# Designing a minibinder against an archaeal Cas5 protein

The target is an archaeal member of the Cas5 family of CRISPR-associated proteins.

Target sequence: MEVLRATIRAMTASFRYPMFMVGYQPTYRVPPISTVYGLLSAAKGEKVYLQDLQIGYDFVAEGRGLDLERIHIYGDAKKTRPVTFQGTDVINRDFLYNCTLTLYLTDMRFREYLKRPRYNLLLGRQSDLAWVEALDPVTLIEQESVEIQNTIVPFTGDIPGQVVSLPSDFTDEAERRPLRVMPYCIVDSPQTVSPGYLDPERNVGVYLHDFRD

Starting minibinder, 63 residues: MSKVEKELIELAQKYNGILRITDDSATLEYEEDGKIVYKFFEIFPDVGEEQFRPYGEYTYEIF

Folding the sequences together gives this model.
Amino acid sequence: MEVLRATIRAMTASFRYPMFMVGYQPTYRVPPISTVYGLLSAAKGEKVYLQDLQIGYDFVAEGRGLDLERIHIYGDAKKTRPVTFQGTDVINRDFLYNCTLTLYLTDMRFREYLKRPRYNLLLGRQSDLAWVEALDPVTLIEQESVEIQNTIVPFTGDIPGQVVSLPSDFTDEAERRPLRVMPYCIVDSPQTVSPGYLDPERNVGVYLHDFRD
Amino acid sequence: MSKVEKELIELAQKYNGILRITDDSATLEYEEDGKIVYKFFEIFPDVGEEQFRPYGEYTYEIF
Repeated sequence: MEVLRATIRAMTASFRYPMFMVGYQPTYRVPPISTVYGLLSAAKGEKVYLQDLQIGYDFVAEGRGLDLERIHIYGDAKKTRPVTFQGTDVINRDFLYNCTLTLYLTDMRFREYLKRPRYNLLLGRQSDLAWVEALDPVTLIEQESVEIQNTIVPFTGDIPGQVVSLPSDFTDEAERRPLRVMPYCIVDSPQTVSPGYLDPERNVGVYLHDFRD
Repeated sequence: MSKVEKELIELAQKYNGILRITDDSATLEYEEDGKIVYKFFEIFPDVGEEQFRPYGEYTYEIF
């Protein structure tokens, strides 16, 4: 299967947990699927939908740090109306340092989009700037069994890892409710999936996410 | 005031809640039907315009 492999770098990245954390905001070790599609949408200049292509990726970081993040607060516990600015607070937020996203795309048109992205590419916060280091056509080899790591896959109960519930998409309604909340597994160490794909140049297993009906 | 900030404040008005907003995220906390609801939003650029989207929700019952 011919795909585009994009090597995307960032000096910092931060993937916010959906759960509220008082005083501390952890980061996932890999980007959620929605963050990757958001990056693709920024490159294209149009919304990229889950069904538009298949994606696979791995993500590695050299280190982790803590940053101070200012929070602006509106409204109060007395429920005073109108809702007005009440002040600021400061929390600690995890970030990942010296990051590489290796992204596999089944739509080769993204070569041009990623070469000349319409908007800044981000891996988290608006200051977590990413850039494209390389764009390579690659032939993935389908295999009955392949090892994957440093990635996210659907939770099936067969693969050990951190289980997370993440929205894959959301509605276009004014409140933008989550459309798909699916269990996923974050895979840090080598795990076997069947079937899968091999990138023979990197000798790395690839799980291709497919949201088509 | 940005368009996203204005829209999120309007949402806080609707729920009579507390909004906490940063560069790339917001949390709306409000009370509904004897429960405390936390809605989590991501703030991101989309097609040349700053936008927000939900990425999580937590509900806590009041005893």

The site includes a target strand running from Glu69 to Tyr74, whose backbone pairs with the binder's first strand. The surrounding target surface offers nonpolar side chains, such as Pro18, Met19 and Val83, and positive ones, such as Arg16, Arg93 and Arg176.

All structures and effects described here come from computation, not from experiment. Each design is made from the best design so far and compared with it.

## 1. Glutamine 13 to asparagine, tyrosine 55 to leucine

According to the prediction, this variant binds the target better than the starting design. In the binder's helix, the shorter Asn13 keeps the hydrogen bond to the backbone of target Val83, and its own backbone now bonds to target Arg81. On the fourth strand, Leu55 still rests against target Pro18 but gives up tyrosine's hydrogen bond to target Arg16, which bonds to binder Thr22 instead. Either mutation could account for the gain, and both are carried forward.

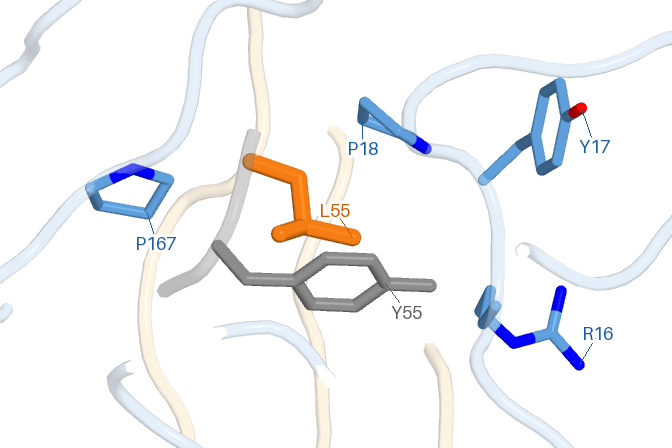
Tyrosine 55 (old side chain, gray) to leucine (new, orange), with target Arg16, Tyr17, Pro18 and Pro167 in blue. Here and below, any dashes link polar atoms that lie close in one sampled model; the text counts only contacts that most of the models share.

## 2. Arginine 53 to methionine

After this mutation, the predicted affinity is about the same. Arg53, on the binder's fourth strand, hydrogen-bonds to target Ser34 and lies against Phe170. Methionine touches both without that bond, while binder Glu42 picks up a bond to Ser34, perhaps compensating. Arginine stays.

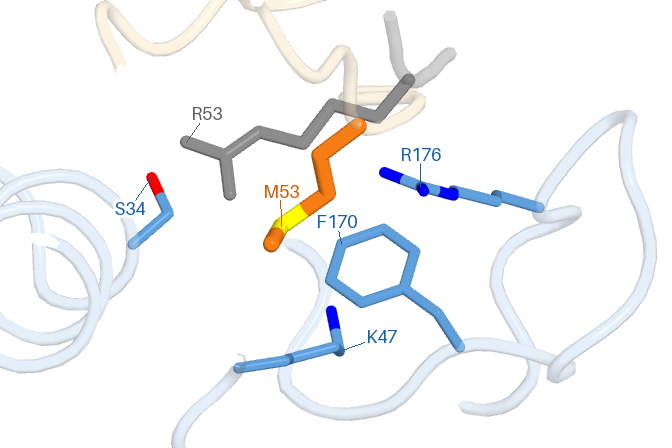
Arginine 53 to methionine, near target Ser34, Phe170 and Arg176.

## 3. Tyrosine 15 to lysine, arginine 53 to glutamine

Set against the best design so far, this pair is roughly equivalent in predicted binding. In the helix, Lys15 loses tyrosine's hydrogen bond to target Glu175 and hardly reaches it, despite their opposite charges. Binder Gln53 stays against target Phe170 but drops the bond to Ser34. Neither bond seems essential, and neither mutation is kept.

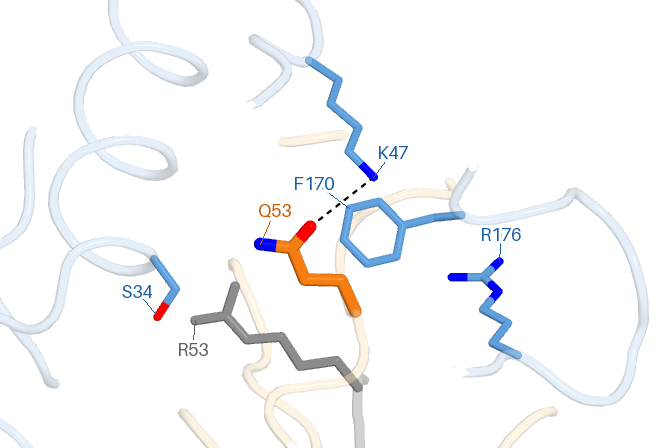
Arginine 53 to glutamine, near target Ser34, Phe170 and Arg176.

## 4. Asparagine 13 to leucine, isoleucine 21 to valine

According to the prediction, these mutations make the binder worse at holding the target. Leu13 still touches target Val83, but the hydrogen bonds to Val83 and Arg81 disappear. On the binder's first strand, the smaller Val21 preserves backbone pairing with target His72 and contact with Tyr74. Losing asparagine's polar amide is a plausible cause, though valine may contribute. Both are discarded.

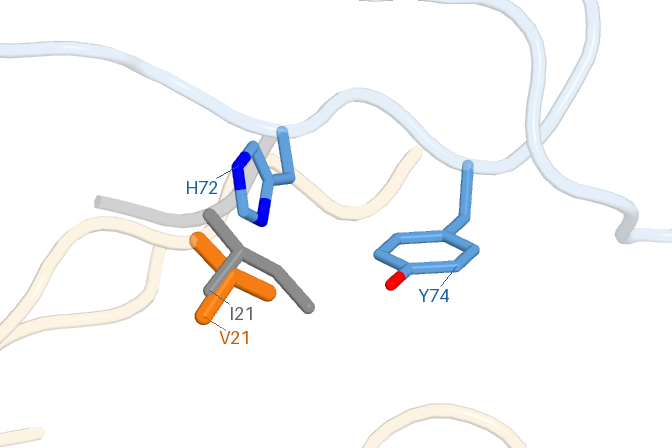
Isoleucine 21 to valine, beside target His72 and Tyr74.

## 5. Leucine 19 to tyrosine, leucine 55 to tryptophan

Here the mutations sharply lower predicted binding. Beforehand, Leu19 on the binder's first strand pairs with and leans on target Tyr74, while Leu55 meets target Pro18. The variant cannot be placed reliably on the target, so its contacts are unknown. Crowding by the larger rings is only a possibility. Both leucines stay.

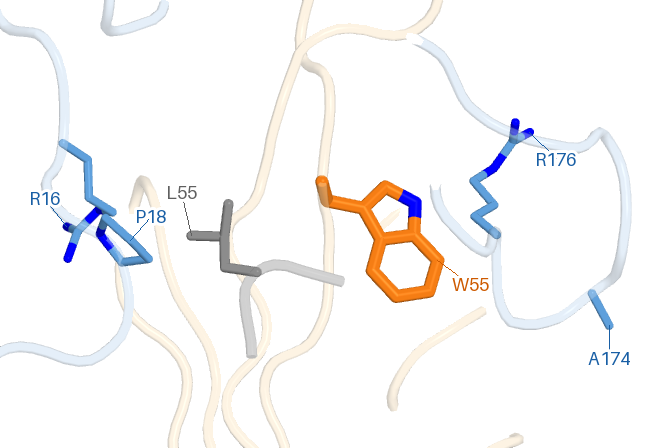
Leucine 55 to tryptophan, overlaid on the earlier design's pose, with target Arg16, Pro18, Ala174 and Arg176.

## 6. Isoleucine 18 to methionine, leucine 19 to isoleucine

When these first-strand mutations are introduced, the modelled complex is tighter. Ile18 touches target Asp76, whereas the longer, flexible methionine also reaches Gly75. Ile19 retains the backbone bond and packing with target Tyr74, and its branching near the backbone generally suits a strand. Elsewhere, binder Tyr38 and Tyr58 gain contact with target Met21, and binder Ile9 with target Val83. Broader packing may explain the improvement. The pair is carried forward.

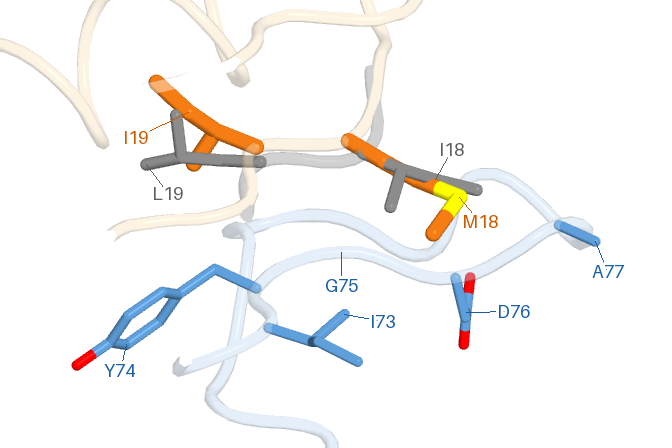
Isoleucine 18 to methionine and leucine 19 to isoleucine, along target Ile73 to Ala77.

## 7. Tyrosine 15 to asparagine, phenylalanine 40 to histidine

This variant is predicted to bind worse than the best design so far. Tyr15 by now only grazes target Glu175, and asparagine makes no lasting contact. On the binder's third strand, Phe40 lies against target Met19 and Met21. The more polar histidine keeps Met19 and bonds to the backbone of target Phe20, but loses Met21, as do binder Tyr38 and Tyr58. The new bond may not repay the lost nonpolar contact. Neither mutation is kept.

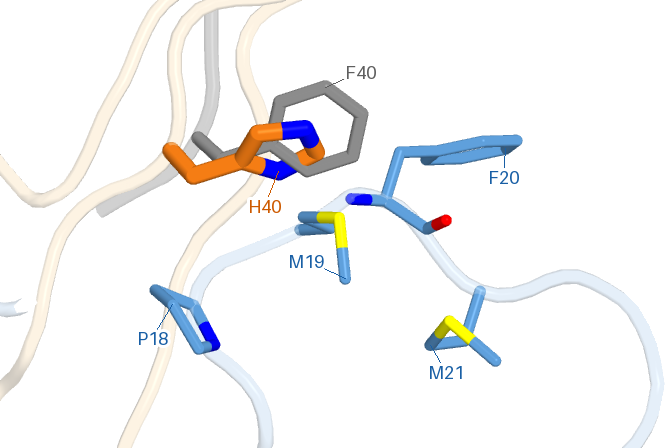
Phenylalanine 40 to histidine, beside target Pro18, Met19, Phe20 and Met21.

## 8. Glycine 17 to aspartate, tyrosine 58 to tryptophan

After these mutations, the computed affinity is lower. Gly17, in a binder loop, scarcely meets the target, while aspartate forms a salt bridge with target Arg176. On the fourth strand, Trp58 keeps target Met19 but loses Met21. The binder also shifts, breaking the salt bridges from its Asp24 and Glu31 to target Arg16 and Lys79, respectively. A new charge pair need not improve the whole interface, and this design is set aside.

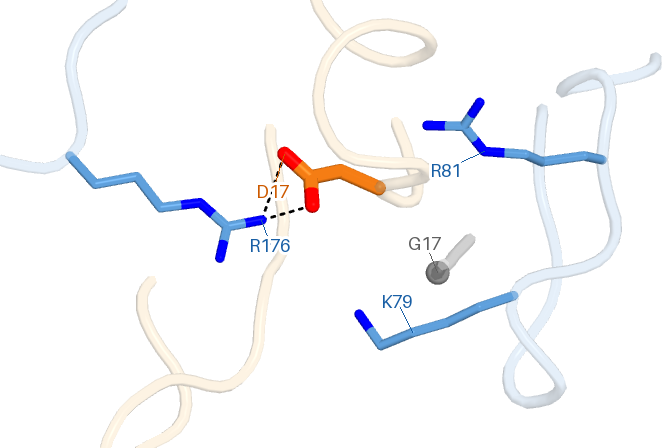
Glycine 17 to aspartate, with target Lys79, Arg81 and Arg176.

## 9. Arginine 53 to aspartate, tyrosine 58 to tryptophan

Compared with the best design so far, predicted binding is far weaker. Binder Asp53 keeps contact with target Phe170 and Arg176, trading the hydrogen bond to Ser34 for a salt bridge to Arg176. Trp58 again loses target Met21, and binder Thr22 loses its bond to target Arg16. Tryptophan is a suspect because it also appears in design 8, but it is not tested alone, and the contacts do not explain so large a drop. Both mutations are discarded.

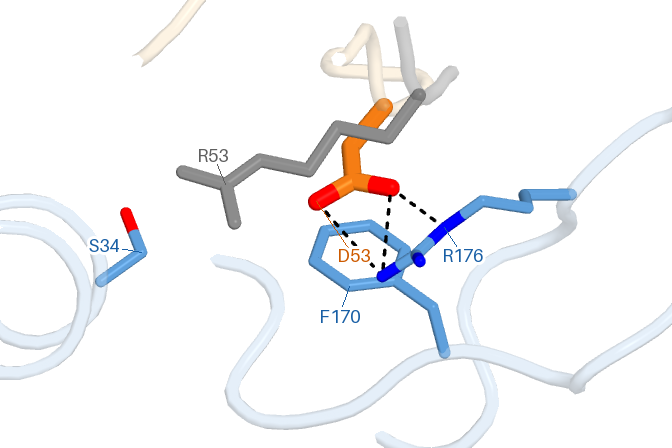
Arginine 53 to aspartate, near target Ser34, Phe170 and Arg176.

## 10. Methionine 18 to tryptophan, aspartate 24 to phenylalanine

In the prediction, this pair makes the binder much worse at holding the target. Trp18 extends its contacts to target Ile73 and Gln86. Asp24, in a binder loop, forms salt bridges with target Arg16 and Arg93, despite the like charge of target Glu69 nearby. Phenylalanine touches those arginines but cannot balance their charge. That loss probably matters, although the bulk of Trp18 may also hurt. Neither is retained.

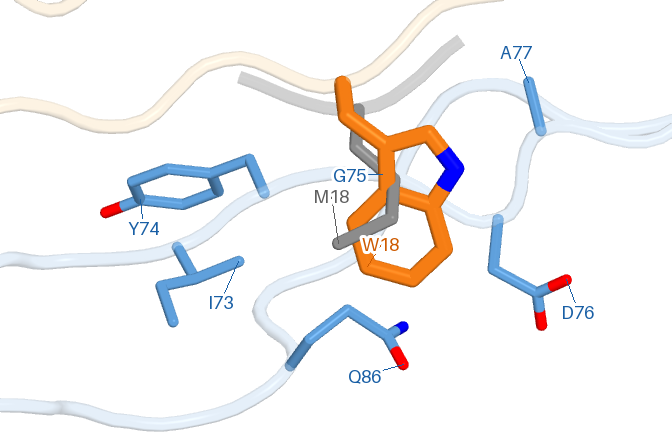
Methionine 18 to tryptophan, with target Ile73, Gly75, Asp76 and Gln86.

## 11. Proline 54 to tyrosine

Here the mutation raises predicted binding. Pro54, on the binder's fourth strand, sits against target Arg176 and Arg177. Tyrosine keeps the Arg177 contact and forms a backbone-to-backbone hydrogen bond with target Glu175. Proline lacks a backbone NH and restricts the chain's shape, so the benefit may come more from removing it than from adding an aromatic ring. Binder Tyr58 also gains a bond to the backbone of target Met19. Tyr54 is carried forward.

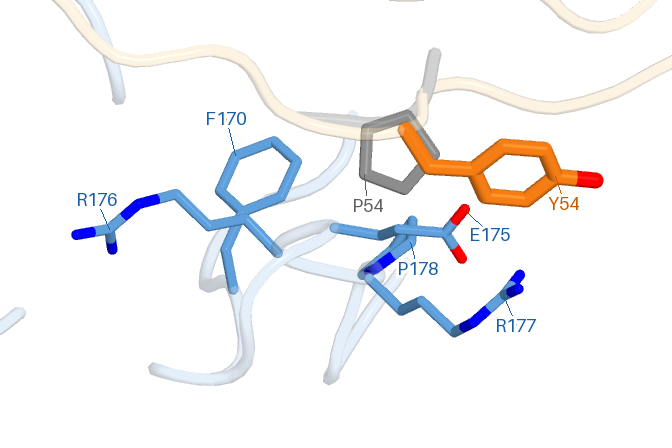
Proline 54 to tyrosine, beside target Glu175, Arg176 and Arg177.

## 12. Alanine 12 to arginine, aspartate 24 to alanine

When these mutations are introduced, the complex is expected to be far weaker. In the best design so far, the helix's small Ala12 fits against target Val83, and Asp24 pairs with target Arg16 and Arg93. No dependable arrangement emerges for the variant. Alanine cannot make those salt bridges and arginine may crowd the helix contact, but their effects cannot be separated. The design is dropped.

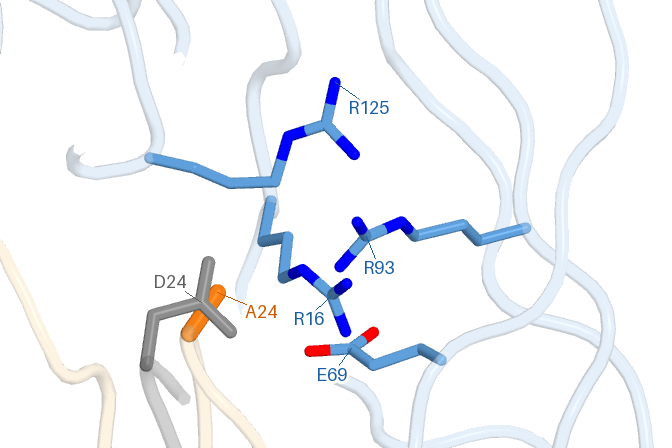
Aspartate 24 to alanine, with target Arg16, Glu69, Arg93 and Arg125.

## 13. Threonine 22 to arginine

According to the prediction, this variant binds much worse than the best design so far. Thr22, in the loop after the binder's first strand, hydrogen-bonds to target Arg16 and touches Glu69 and Ile71. Arginine gains a salt bridge to target Glu69 and a hydrogen bond to Gln25, but replaces the bond to Arg16 with a close approach of positive charges. Repulsion and the lost bond probably outweigh the gains. Threonine stays.

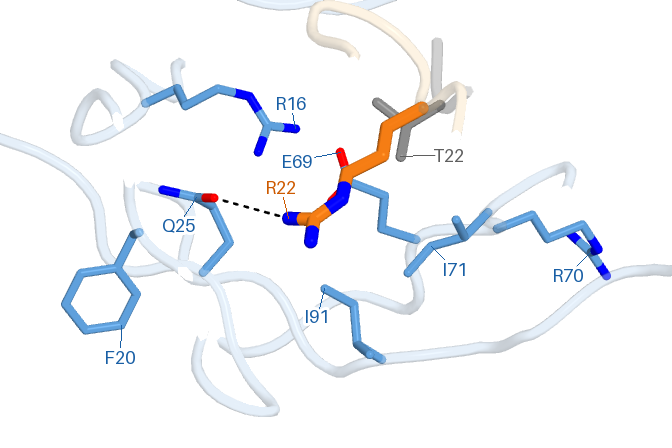
Threonine 22 to arginine, among target Arg16, Gln25, Glu69 and Ile71.

## 14. Arginine 20 to valine, leucine 55 to tryptophan

After these mutations, the modelled affinity is much lower. On the binder's first strand, Val20 keeps target Ile71 and adds Ile73. Trp55 keeps target Pro18 and adds Leu166, while binder Tyr58 loses its bond to target Met19. These contacts hardly explain the size of the loss. Together with design 5, the result suggests that tryptophan fits poorly at position 55, though neither design isolates it. Both mutations are discarded.

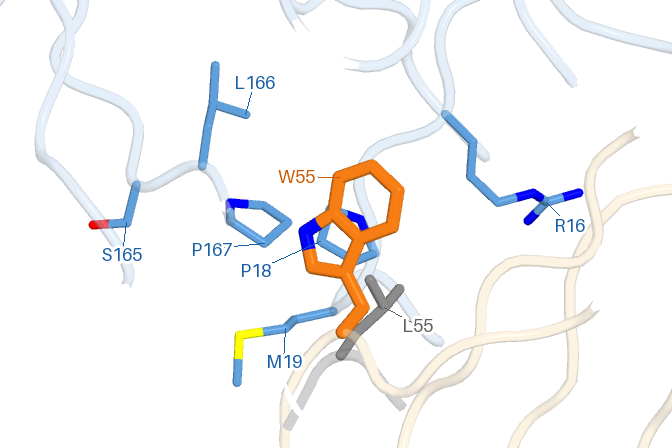
Leucine 55 to tryptophan, near target Pro18, Met19 and Leu166.

## 15. Asparagine 13 to lysine, isoleucine 21 to methionine

Against the best design so far, this pair is weaker in predicted binding. Lys13, like leucine earlier, touches target Val83 without the hydrogen bonds to Val83 and Arg81. Binder Met21 preserves the contacts with target His72 and Tyr74, while binder Glu31 loses its salt bridge to target Lys79. The pattern points to Asn13, but position 21 changes in both designs too. Neither mutation is kept.

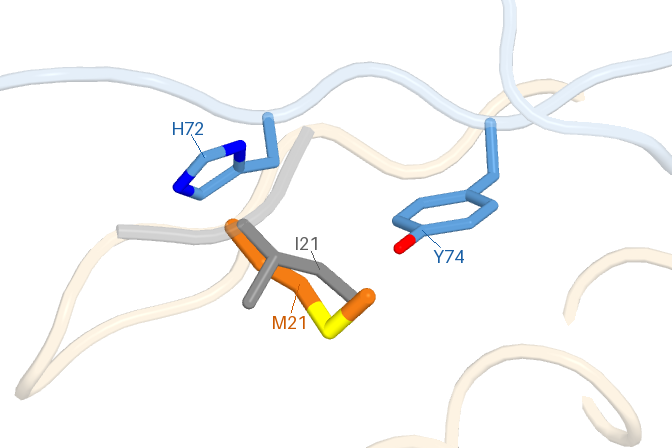
Isoleucine 21 to methionine, beside target His72 and Tyr74.

## 16. Isoleucine 21 to glutamine, valine 47 to methionine

These mutations are predicted to make the binder worse at holding the target. Gln21 maintains backbone pairing with target His72 but no longer lies against Tyr74. In a binder loop, Met47 keeps valine's contacts with target Gly45, Glu46 and Tyr119, loses Lys47, and bonds to Tyr119 through its backbone. A polar side chain at 21 may be a poor partner for the Tyr74 ring, although methionine could share the blame. This design is set aside.

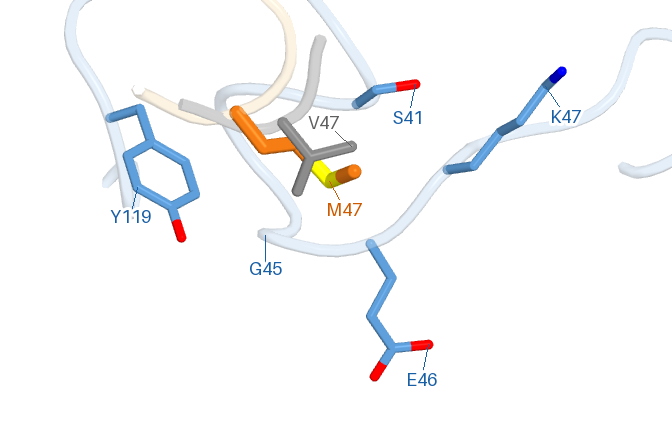
Valine 47 to methionine, near target Gly45, Glu46, Lys47 and Tyr119.

## What the target wants from a binder

Design 11 is the best overall, with far better predicted binding than the start. It carries glutamine 13 to asparagine, isoleucine 18 to methionine, leucine 19 to isoleucine, proline 54 to tyrosine and tyrosine 55 to leucine, and its interface is modelled with confidence.

Final sequence: MSKVEKELIELANKYNGMIRITDDSATLEYEEDGKIVYKFFEIFPDVGEEQFRYLGEYTYEIF

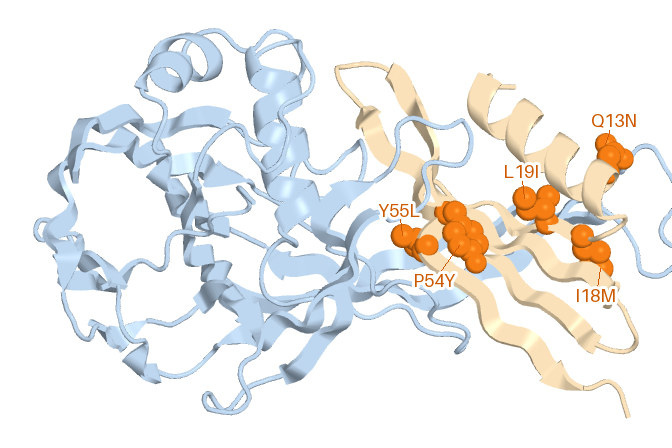
The final complex, with the target pale blue, the binder pale orange and side chains that differ from the start as orange spheres.

The predictions favor a first strand that pairs with target His72 and Tyr74 and carries nonpolar side chains: methionine at 18 and isoleucine at 19 and 21. In the following loop they favor small, polar Thr22 facing target Arg16, and negative Asp24 facing both Arg16 and Arg93. In the helix, small Ala12 and hydrogen-bonding Asn13 appear to suit target Val83.

Elsewhere, they favor aromatic Phe40 and Tyr58 over target Met19 and Met21, leucine at 55 against target Pro18, and a residue at 54, such as tyrosine, whose backbone can bond to target Glu175. Binder positions 15 and 53 tolerate some substitutions.

The predictions argue most directly against arginine at 22. Less certainly, because the evidence comes from paired mutations, they disfavor removing the charge at 24, replacing Asn13, putting polar residues at 21 or 40, and placing tryptophan at 55 or 58. On this surface, an added salt bridge or a larger ring seems a poor trade when it disturbs the contacts with target Arg16 or Met21.